The target is an anti-sigma factor antagonist.

Target sequence: MNAEALNVEVTVVDPEVAVVAVQGDLDADTGTYLHHQLANQLVHGRRHLVLDLRAVPFMDSSGLGIIIRAINDTKRVDGSVRLAALAPALRRLLDLTGISVTTPVHADPEEALAAIPRTPPAPAAAESEGGASAGADRAATGPVPGSG

Starting minibinder sequence: SISVKEIRDKLEELKELIERAKEKGFPPDEYELQENALKKMLEDLKEGKFTEEDYYILKDLVKYLKRKEREAAQQ

Structure prediction before any mutation:
């Protein structure tokens, strides 16, 4: 089969923020296409992604794994992933696997966008006081790099 | 209806798959979802909150790791 079973539509909201609307079942076969589409957004400078899952009627653990990989990838560039408009069954999968604790889930994409920090580029004073080191901390996995 | 024994047996199967994945050096991303779900499902079972829908999710989680294990063995 092919990636055309899953449709992905990207709306760039600003240079660092995109909404990624997904349509179709999200599983091991289709999830790879989604992963590549999300990775492409990071290459083009997006740091914050909103996944609009309104049109995803089914997602299994393989599909969820692809979303987790995207979450980890955005963390490496000090960004974020937010999920929006999940059907109740998909929400239960997230709850059981713990993703809803670490990844914000919103009723719709507009709510998710409103929650993204929209500060002026780099409040330098706060980062300088925290000892932030650009680049070096992006290799770290997990929480915000050691620049607190 | 699904018995508590069936549920516990499937949870034990998931636990064993997670342990094997760790022993084989799989990246945490390959089993972290299953590990989180196992913890939550064990808690829910103790509290009488485990549902039939949860059992289908549990089967899916087990199926995923079995597939990853088979794929690794076919290298």
């Amino acid at each position: 089969m092919n990636a055309e079973a899953l449709n992905v539509e990207v709306t760039v909201v600003d240079p660092e923020v995109a909404v990624v609307a997904v349509q179709g079942d999200l599983d091991a076969d289709t999830g790879t296409y989604l992963h590549h589409q999300l990775a492409n957004q990071l290459v083009h400078g997006r740091r914050h992604l909103v996944l609009d899952l309104r049109a995803v009627p089914f997602m299994d653990s393989s599909g969820l794994g692809i979303i987790i990989r995207a979450i980890n990838d955005t963390k490496r560039v000090d960004g974020s992933v937010r999920l929006a408009a999940l059907a109740p069954a998909l929400r239960r999968l997230l709850d059981l696997t713990g993703i809803s604790v670490t990844t914000p889930v919103h009723a719709d994409p507009e709510e998710a966008l409103a929650a993204i920090p929209r500060t002026p580029p780099a409040p330098a004073a706060a980062e300088s006081e925290g000892g932030a080191s650009a680049g070096a901390d992006r290799a770290a996995t997990g929480p915000v790099p050691g620049s607190g | 209806s699904i018995s508590v024994k069936e549920i516990r047996d499937k949870l034990e199967e998931l636990k064993e798959l997670i342990e094997r994945a760790k022993e084989k050096g799989f990246p945490p991303d390959e089993y972290e979802l299953q590990e989180n779900a196992l913890k939550k499902m064990l808690e829910d079972l103790k509290e009488g909150k485990f549902t039939e829908e949860d059992y289908y999710i549990l089967k899916d989680l087990v199926k995923y790791l079995k597939r990853k294990e088979r794929e690794a063995a076919q290298q």

All structures, and all judgments of whether a swap strengthens, weakens or maintains binding, are computed rather than measured.

## Design 1: A37L/D60P

In the starting binder, the first incumbent, A37 on helix 2 rests against target L96 and T97 and shares a backbone hydrogen bond with L96. Binder D60 on helix 3 hydrogen-bonds to target S61, close to the target's own D60. In the A37L/D60P variant, the predicted interaction is greatly weakened. No reliable binding arrangement emerges. Leucine may crowd the close backbone approach, and proline may distort helix 3.

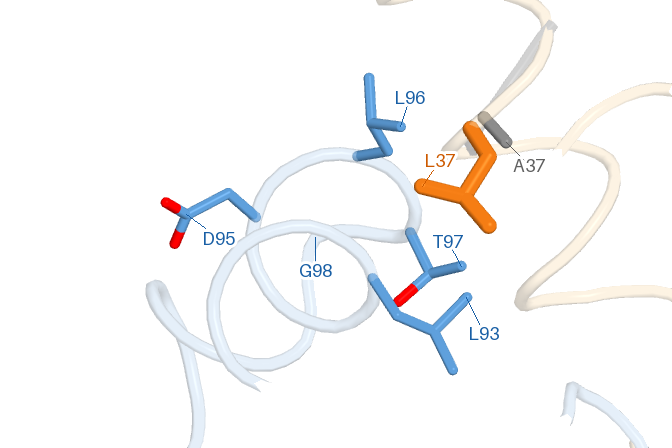
A37L overlaid on the incumbent's pose near target L96 and T97, with the old side chain gray, the new one orange and target residues blue. Each close-up shows one of several predicted models, with close polar atoms joined by dashes; the text follows the consensus of the predictions, so the two can differ.

## Design 2: D29Q/D60T

Binder D29 on helix 2 grazes target N72, while binder D60 bonds to the side chain and backbone of target S61. After D29Q/D60T, the binder is predicted to hold the target more loosely than the incumbent does. Q29 keeps the marginal contact, and T60 touches target D60 but loses the hydrogen bonds. Those bonds may be worth more than relief from the neighboring negative charge.

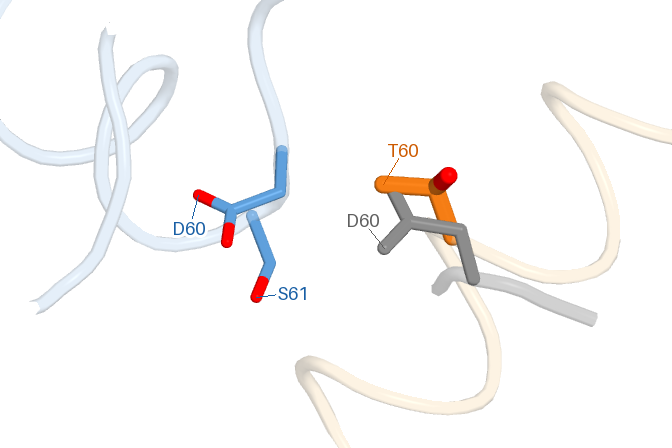
D60T beside target D60 and S61.

## Design 3: A37Q/D54T

Binder A37 sits against target L96 and T97, and D54 on helix 3 forms a salt bridge with target R92. For A37Q/D54T, the model expects binding to fall sharply. It cannot place the binder with confidence. Glutamine may be too large for the alanine's site, and neutral threonine cannot form a salt bridge, so either swap could be responsible.

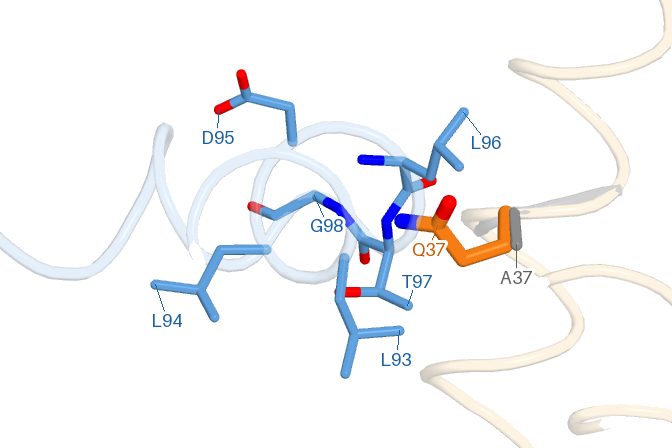
A37Q overlaid on the incumbent's pose near target L96 and T97.

## Design 4: D29P/D60Y

Binder D29 lightly contacts target N72, and binder D60 hydrogen-bonds to target S61. Against the incumbent, D29P/D60Y likely loses on binding by a wide margin. The modelled complex is too uncertain to assign contacts. A bulky tyrosine may fit poorly in the aspartate's polar site, and proline may alter the backbone of helix 2.

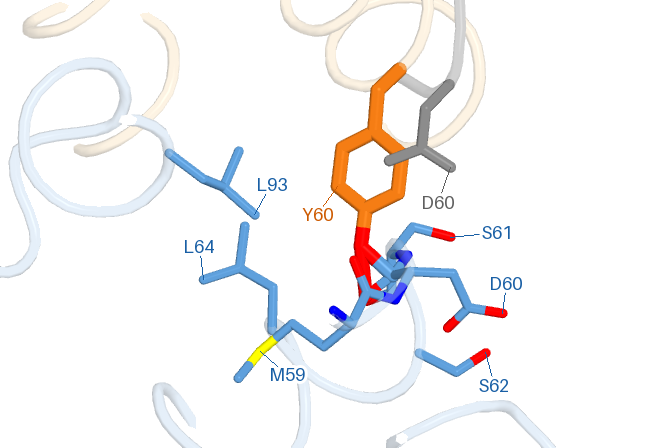
D60Y near target M59, D60, S61 and S62.

## Design 5: E30D/Y64L

Binder E30 on helix 2 has no persistent target contact, while Y64 on helix 3 lies against target S62. In the E30D/Y64L variant, the computed interaction is weakened. The leucine touches target S61 and S62, and the backbone of binder D60 gains a hydrogen bond to S61, but binder R67 loses its bond to S62. An aromatic ring may better support the local geometry, although E30D could also contribute.

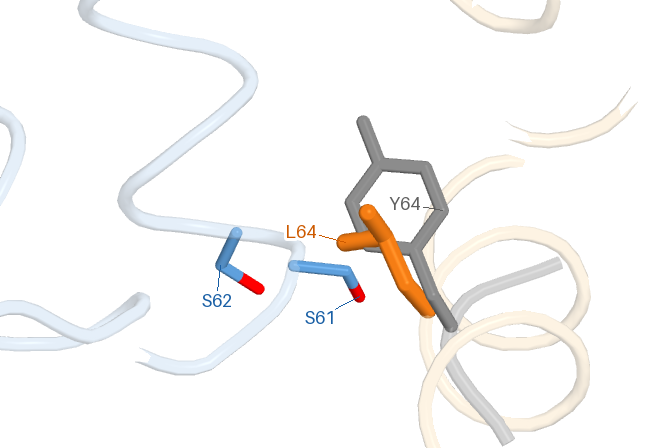
Y64L beside target S61 and S62.

## Design 6: M41Q/D54T/I57K

Binder M41 on helix 2 contacts target L96, I57 on helix 3 contacts target L93 and L96, and D54 pairs with target R92. After M41Q/D54T/I57K, the binder is expected to grip far more loosely than the incumbent. No dependable pose is found. The swaps put polar groups against a hydrophobic patch and remove a salt bridge, and either change is plausibly costly.

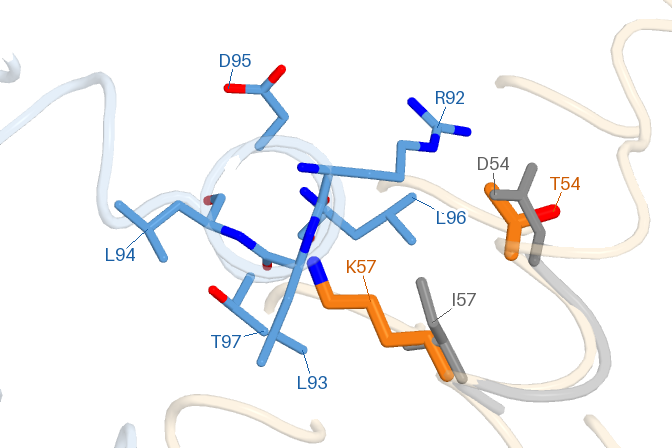
I57K and D54T overlaid on the incumbent's pose near target R92, L93 and L96.

## Design 7: D44K/R67K

Binder D44 on helix 2 makes a salt bridge with target R92, and R67 on helix 3 hydrogen-bonds to target S62. For D44K/R67K, the model expects a steep drop in binding. The binder's placement becomes uncertain. K44 may repel target R92, while K67 may lack the reach and bonding geometry of arginine.

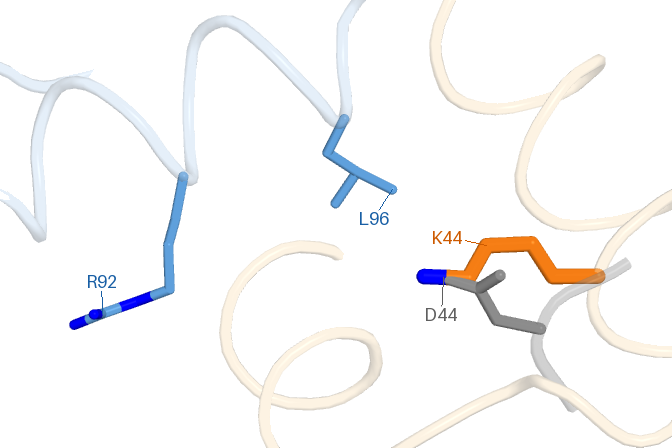
D44K near target R92 and L96.

## Design 8: L33A/E43R

On binder helix 2, L33 contacts target L64, I68, T97 and I99, whereas E43 makes no lasting contact. Against the incumbent, L33A/E43R likely wins on binding, and both swaps carry forward. A33 touches only target T97, and R43 has no steady partner, so the contacts do not explain the gain. Alanine may let the helix seat more comfortably, or the charge reversal may help at a distance.

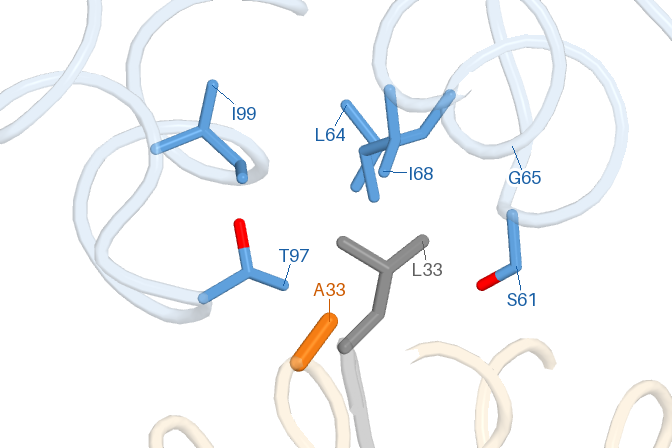
L33A near target L64, I68, T97 and I99.

## Design 9: E30T/A33V

Binder E30 has no stable partner on the target, and the newly adopted A33 touches target T97. In the E30T/A33V variant, the predicted interaction is much weaker. V33 still meets T97 and T30 remains unengaged, but the pose shifts and binder A37 loses its backbone hydrogen bond with target L96. Both new residues branch near the backbone and favor helices less, which may disturb the seating of helix 2.

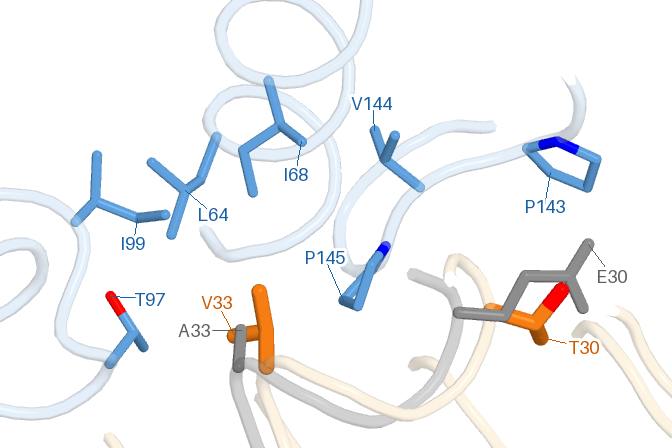
A33V and E30T with target residues including L64, I68, T97 and I99.

## Design 10: D29T/D60S

Binder D29 skims target N72, while binder D60 lies against target D60 and hydrogen-bonds to target S61. After D29T/D60S, the modelled hold on the target is far looser than the incumbent's. No trustworthy arrangement results. Serine can form hydrogen bonds, but it may be too short to reproduce those of aspartate. The share due to D29T is unknown.

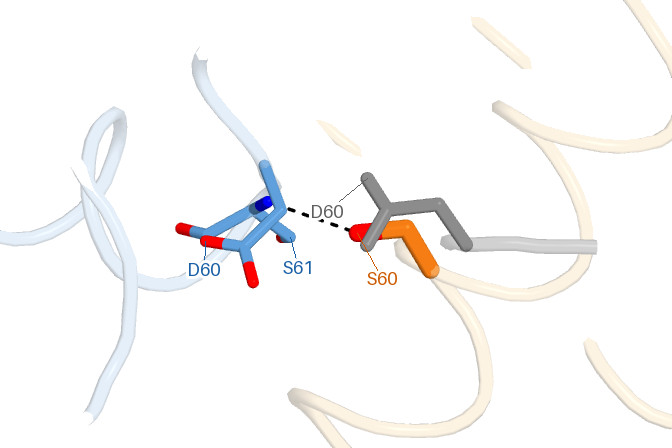
D60S beside target D60 and S61.

## Design 11: E19K/D44L/E53Q

Binder E19 on helix 1 has no steady target contact, D44 forms a salt bridge with target R92, and E53 on helix 3 rests against the same arginine. For E19K/D44L/E53Q, the model expects binding to rise, and this design becomes the incumbent. Q53 keeps the R92 contact and adds a hydrogen bond to the backbone of target A89. L44 only brushes target R92 and L96, and K19 stays unengaged. The new bond may offset the lost salt bridge, but no swap is tested alone.

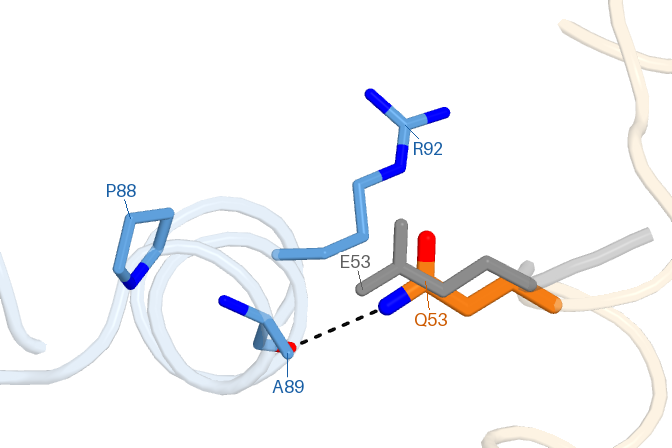
E53Q near target P88, A89 and R92.

## Design 12: E16K/L61M

Binder E16 on helix 1 makes no sustained contact, and L61 on helix 3 lightly touches target S61 and T97. Against the incumbent, E16K/L61M likely comes out ahead on binding, and both swaps are kept. M61 adds a faint contact with target L93, K16 gains none, and the backbone of binder D60 loses a hydrogen bond to target S61. These changes do not readily explain the result. Methionine's flexibility or the more positive overall charge may contribute.

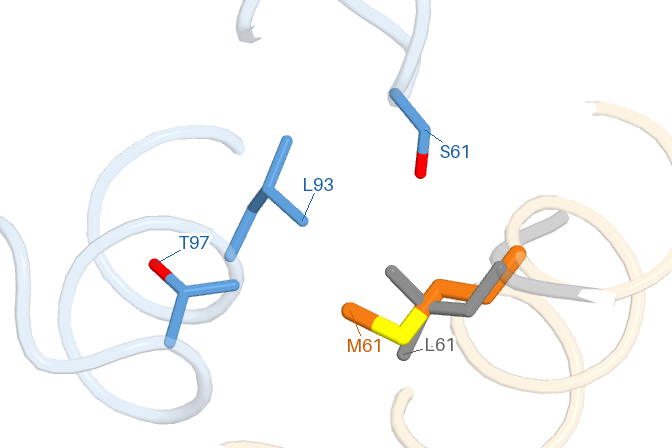
L61M near target S61, L93 and T97.

## Design 13: D29E/Q53P/Y64F

Binder D29 now hydrogen-bonds to target N72, Q53 engages target A89 and R92, and Y64 lies against target S61 and S62. In the D29E/Q53P/Y64F variant, the predicted interaction is about preserved, and the incumbent stays. E29 keeps the hydrogen bond and F64 the serine contacts, while P53 disengages. This suggests that neither the tyrosine hydroxyl nor the Q53 contacts are essential, though opposing effects could cancel.

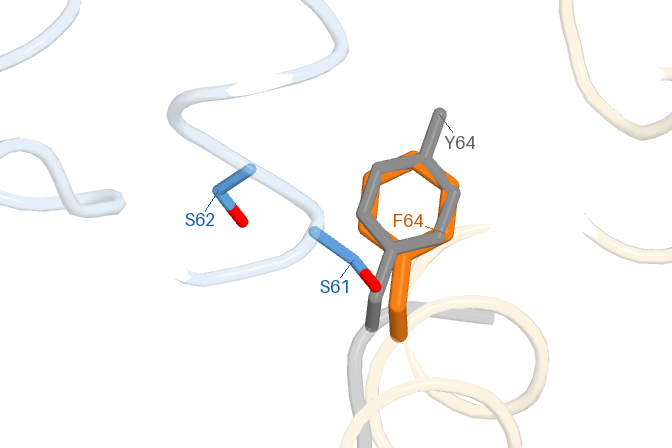
Y64F beside target S61 and S62.

## Design 14: A33N/Q53F

Binder A33 touches target T97, and Q53 bonds to the backbone of target A89 while contacting target R92. After A33N/Q53F, the binder is predicted to hold on less tightly than the incumbent. N33 reaches target I99 as well as T97, and F53 lies against A89 and R92 without the hydrogen bond. A polar amide beside hydrophobic I99 may be unfavorable. The lost bond is a less convincing cause, since design 13 also lacks it.

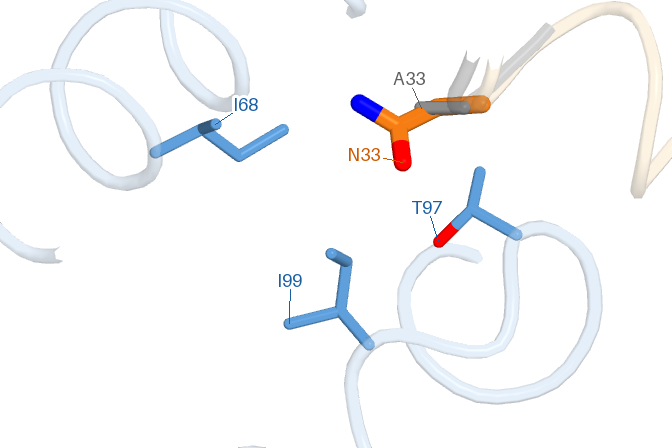
A33N near target I68, T97 and I99.

## Design 15: L44E/D60R

Binder L44 grazes target R92 and L96, and binder D60 bonds to target S61 beside target D60. For L44E/D60R, the model expects binding to fall substantially. E44 forms a salt bridge with R92, but R60 contacts target F58 instead of pairing with target D60, and the S61 bonds disappear. Binder D29 also loses its bond to target N72, and binder A37 its contact with target T97. Arginine is probably too long for this site despite its complementary charge.

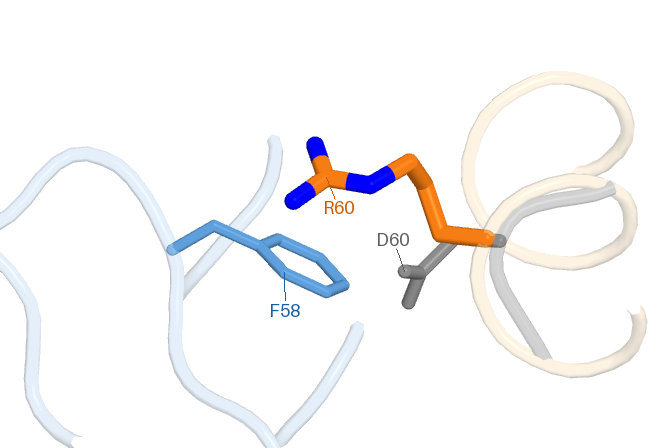
D60R near target F58, with the incumbent overlaid on the new pose.

## Design 16: D54Q/R67W

Binder D54 pairs with target R92, while R67 touches target A28 and hydrogen-bonds to target S62. Against the incumbent, D54Q/R67W likely loses heavily on binding. The complex cannot be modelled reliably. Glutamine lacks the charge for the salt bridge, and rigid tryptophan is unlikely to mimic arginine's bonding, so both swaps may matter.

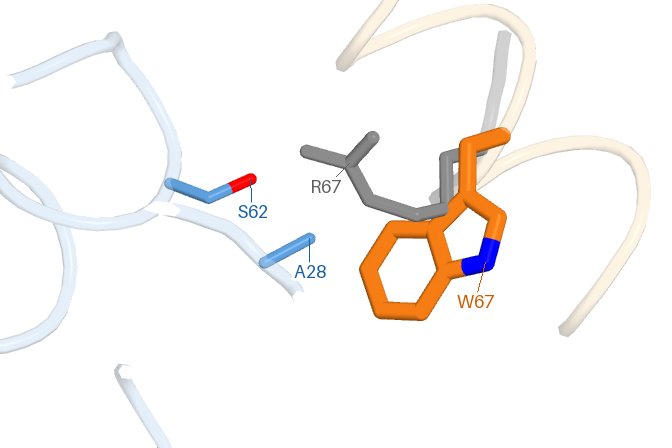
R67W overlaid on the incumbent's pose near target A28 and S62.

## Design 17: A37R/M61E

Binder A37 sits close against target L96 and T97, and M61 lightly contacts target S61, L93 and T97. In the A37R/M61E variant, the computed interaction is severely weakened. The binder adopts a different pose, in which R37 touches target F58 and bonds to the backbone of target M59, and E61 forms a salt bridge with target R92. The original interface probably cannot accommodate these charged side chains.

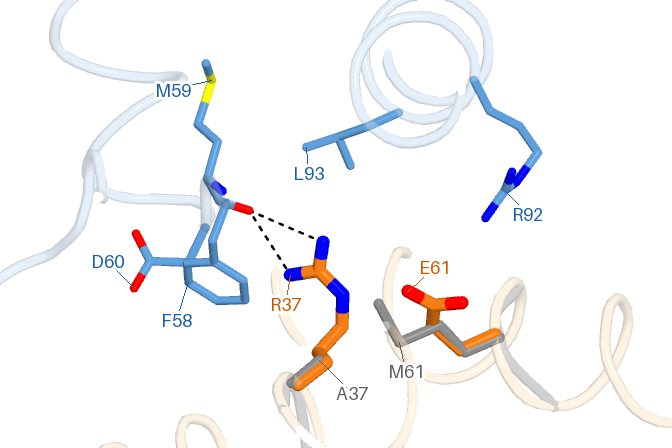
A37R and M61E near target F58, M59 and R92, with the incumbent overlaid on the new pose.

## Design 18: A37E/L44F

Binder A37 shares a backbone hydrogen bond with target L96, and L44 sits at the fringe of target R92 and L96. After A37E/L44F, the expected hold is much looser than the incumbent's. The model settles on no clear placement. Crowding at position 37 would fit the results with leucine, glutamine and arginine, although each of these swaps comes with another.

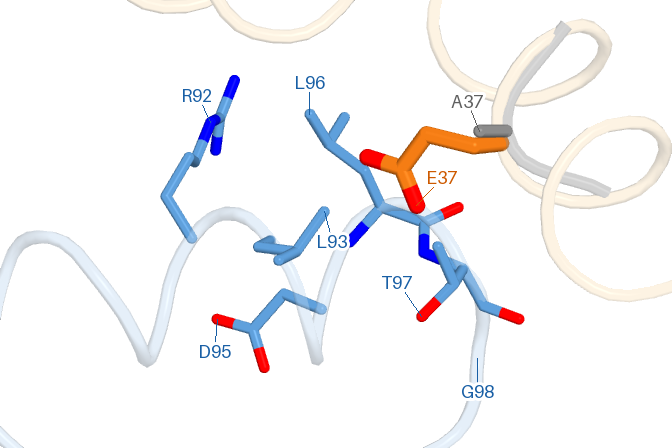
A37E overlaid on the incumbent's pose near target L93, L96 and T97.

## Final design and target preferences

The best design overall is design 12, which carries E16K/E19K/L33A/E43R/D44L/E53Q/L61M. It is predicted to bind far better than the start, and its interface is modelled with confidence.

Final sequence: SISVKEIRDKLEELKKLIKRAKEKGFPPDEYEAQENALKKMLRLLKEGKFTEQDYYILKDMVKYLKRKEREAAQQ

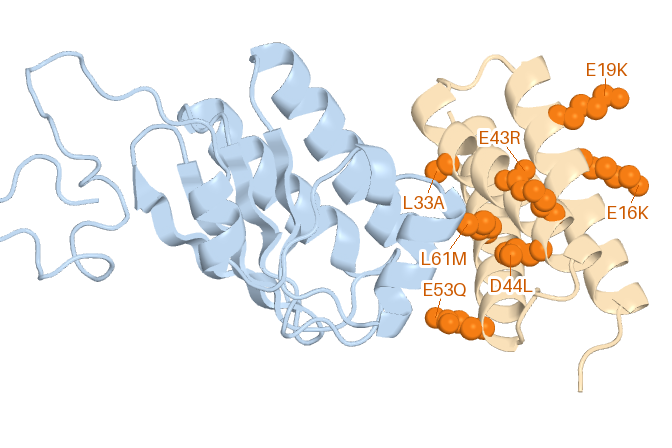
The final complex, with the target pale blue, the binder pale orange and side chains that differ from the start as orange spheres.

The predictions favor a binder whose helix 2 lies close against target L96 and T97, with alanine at binder positions 33 and 37. Hydrophobic binder M41 and I57 cover the patch formed by target L93 and L96. Binder N36 bonds to the backbone of target T97 and binder K40 rests on target L96, though neither is varied.

Around this core, the favored binder residues are D54 for the salt bridge with target R92, D60 for hydrogen bonds to target S61 despite the nearby like charge, and R67 for bonding to target S62. An aromatic ring at binder position 64 suits those serines, and either acidic residue at position 29 reaches target N72. Binder Q53 adds an apparently dispensable bond to target A89, and position 44 needs no salt bridge.

Because the swaps come in groups, these preferences are inferences. The predictions disfavor designs with larger residues at binder position 37, valine or asparagine at 33, polar residues at 41 and 57, or replacements for D54, D60 and R67.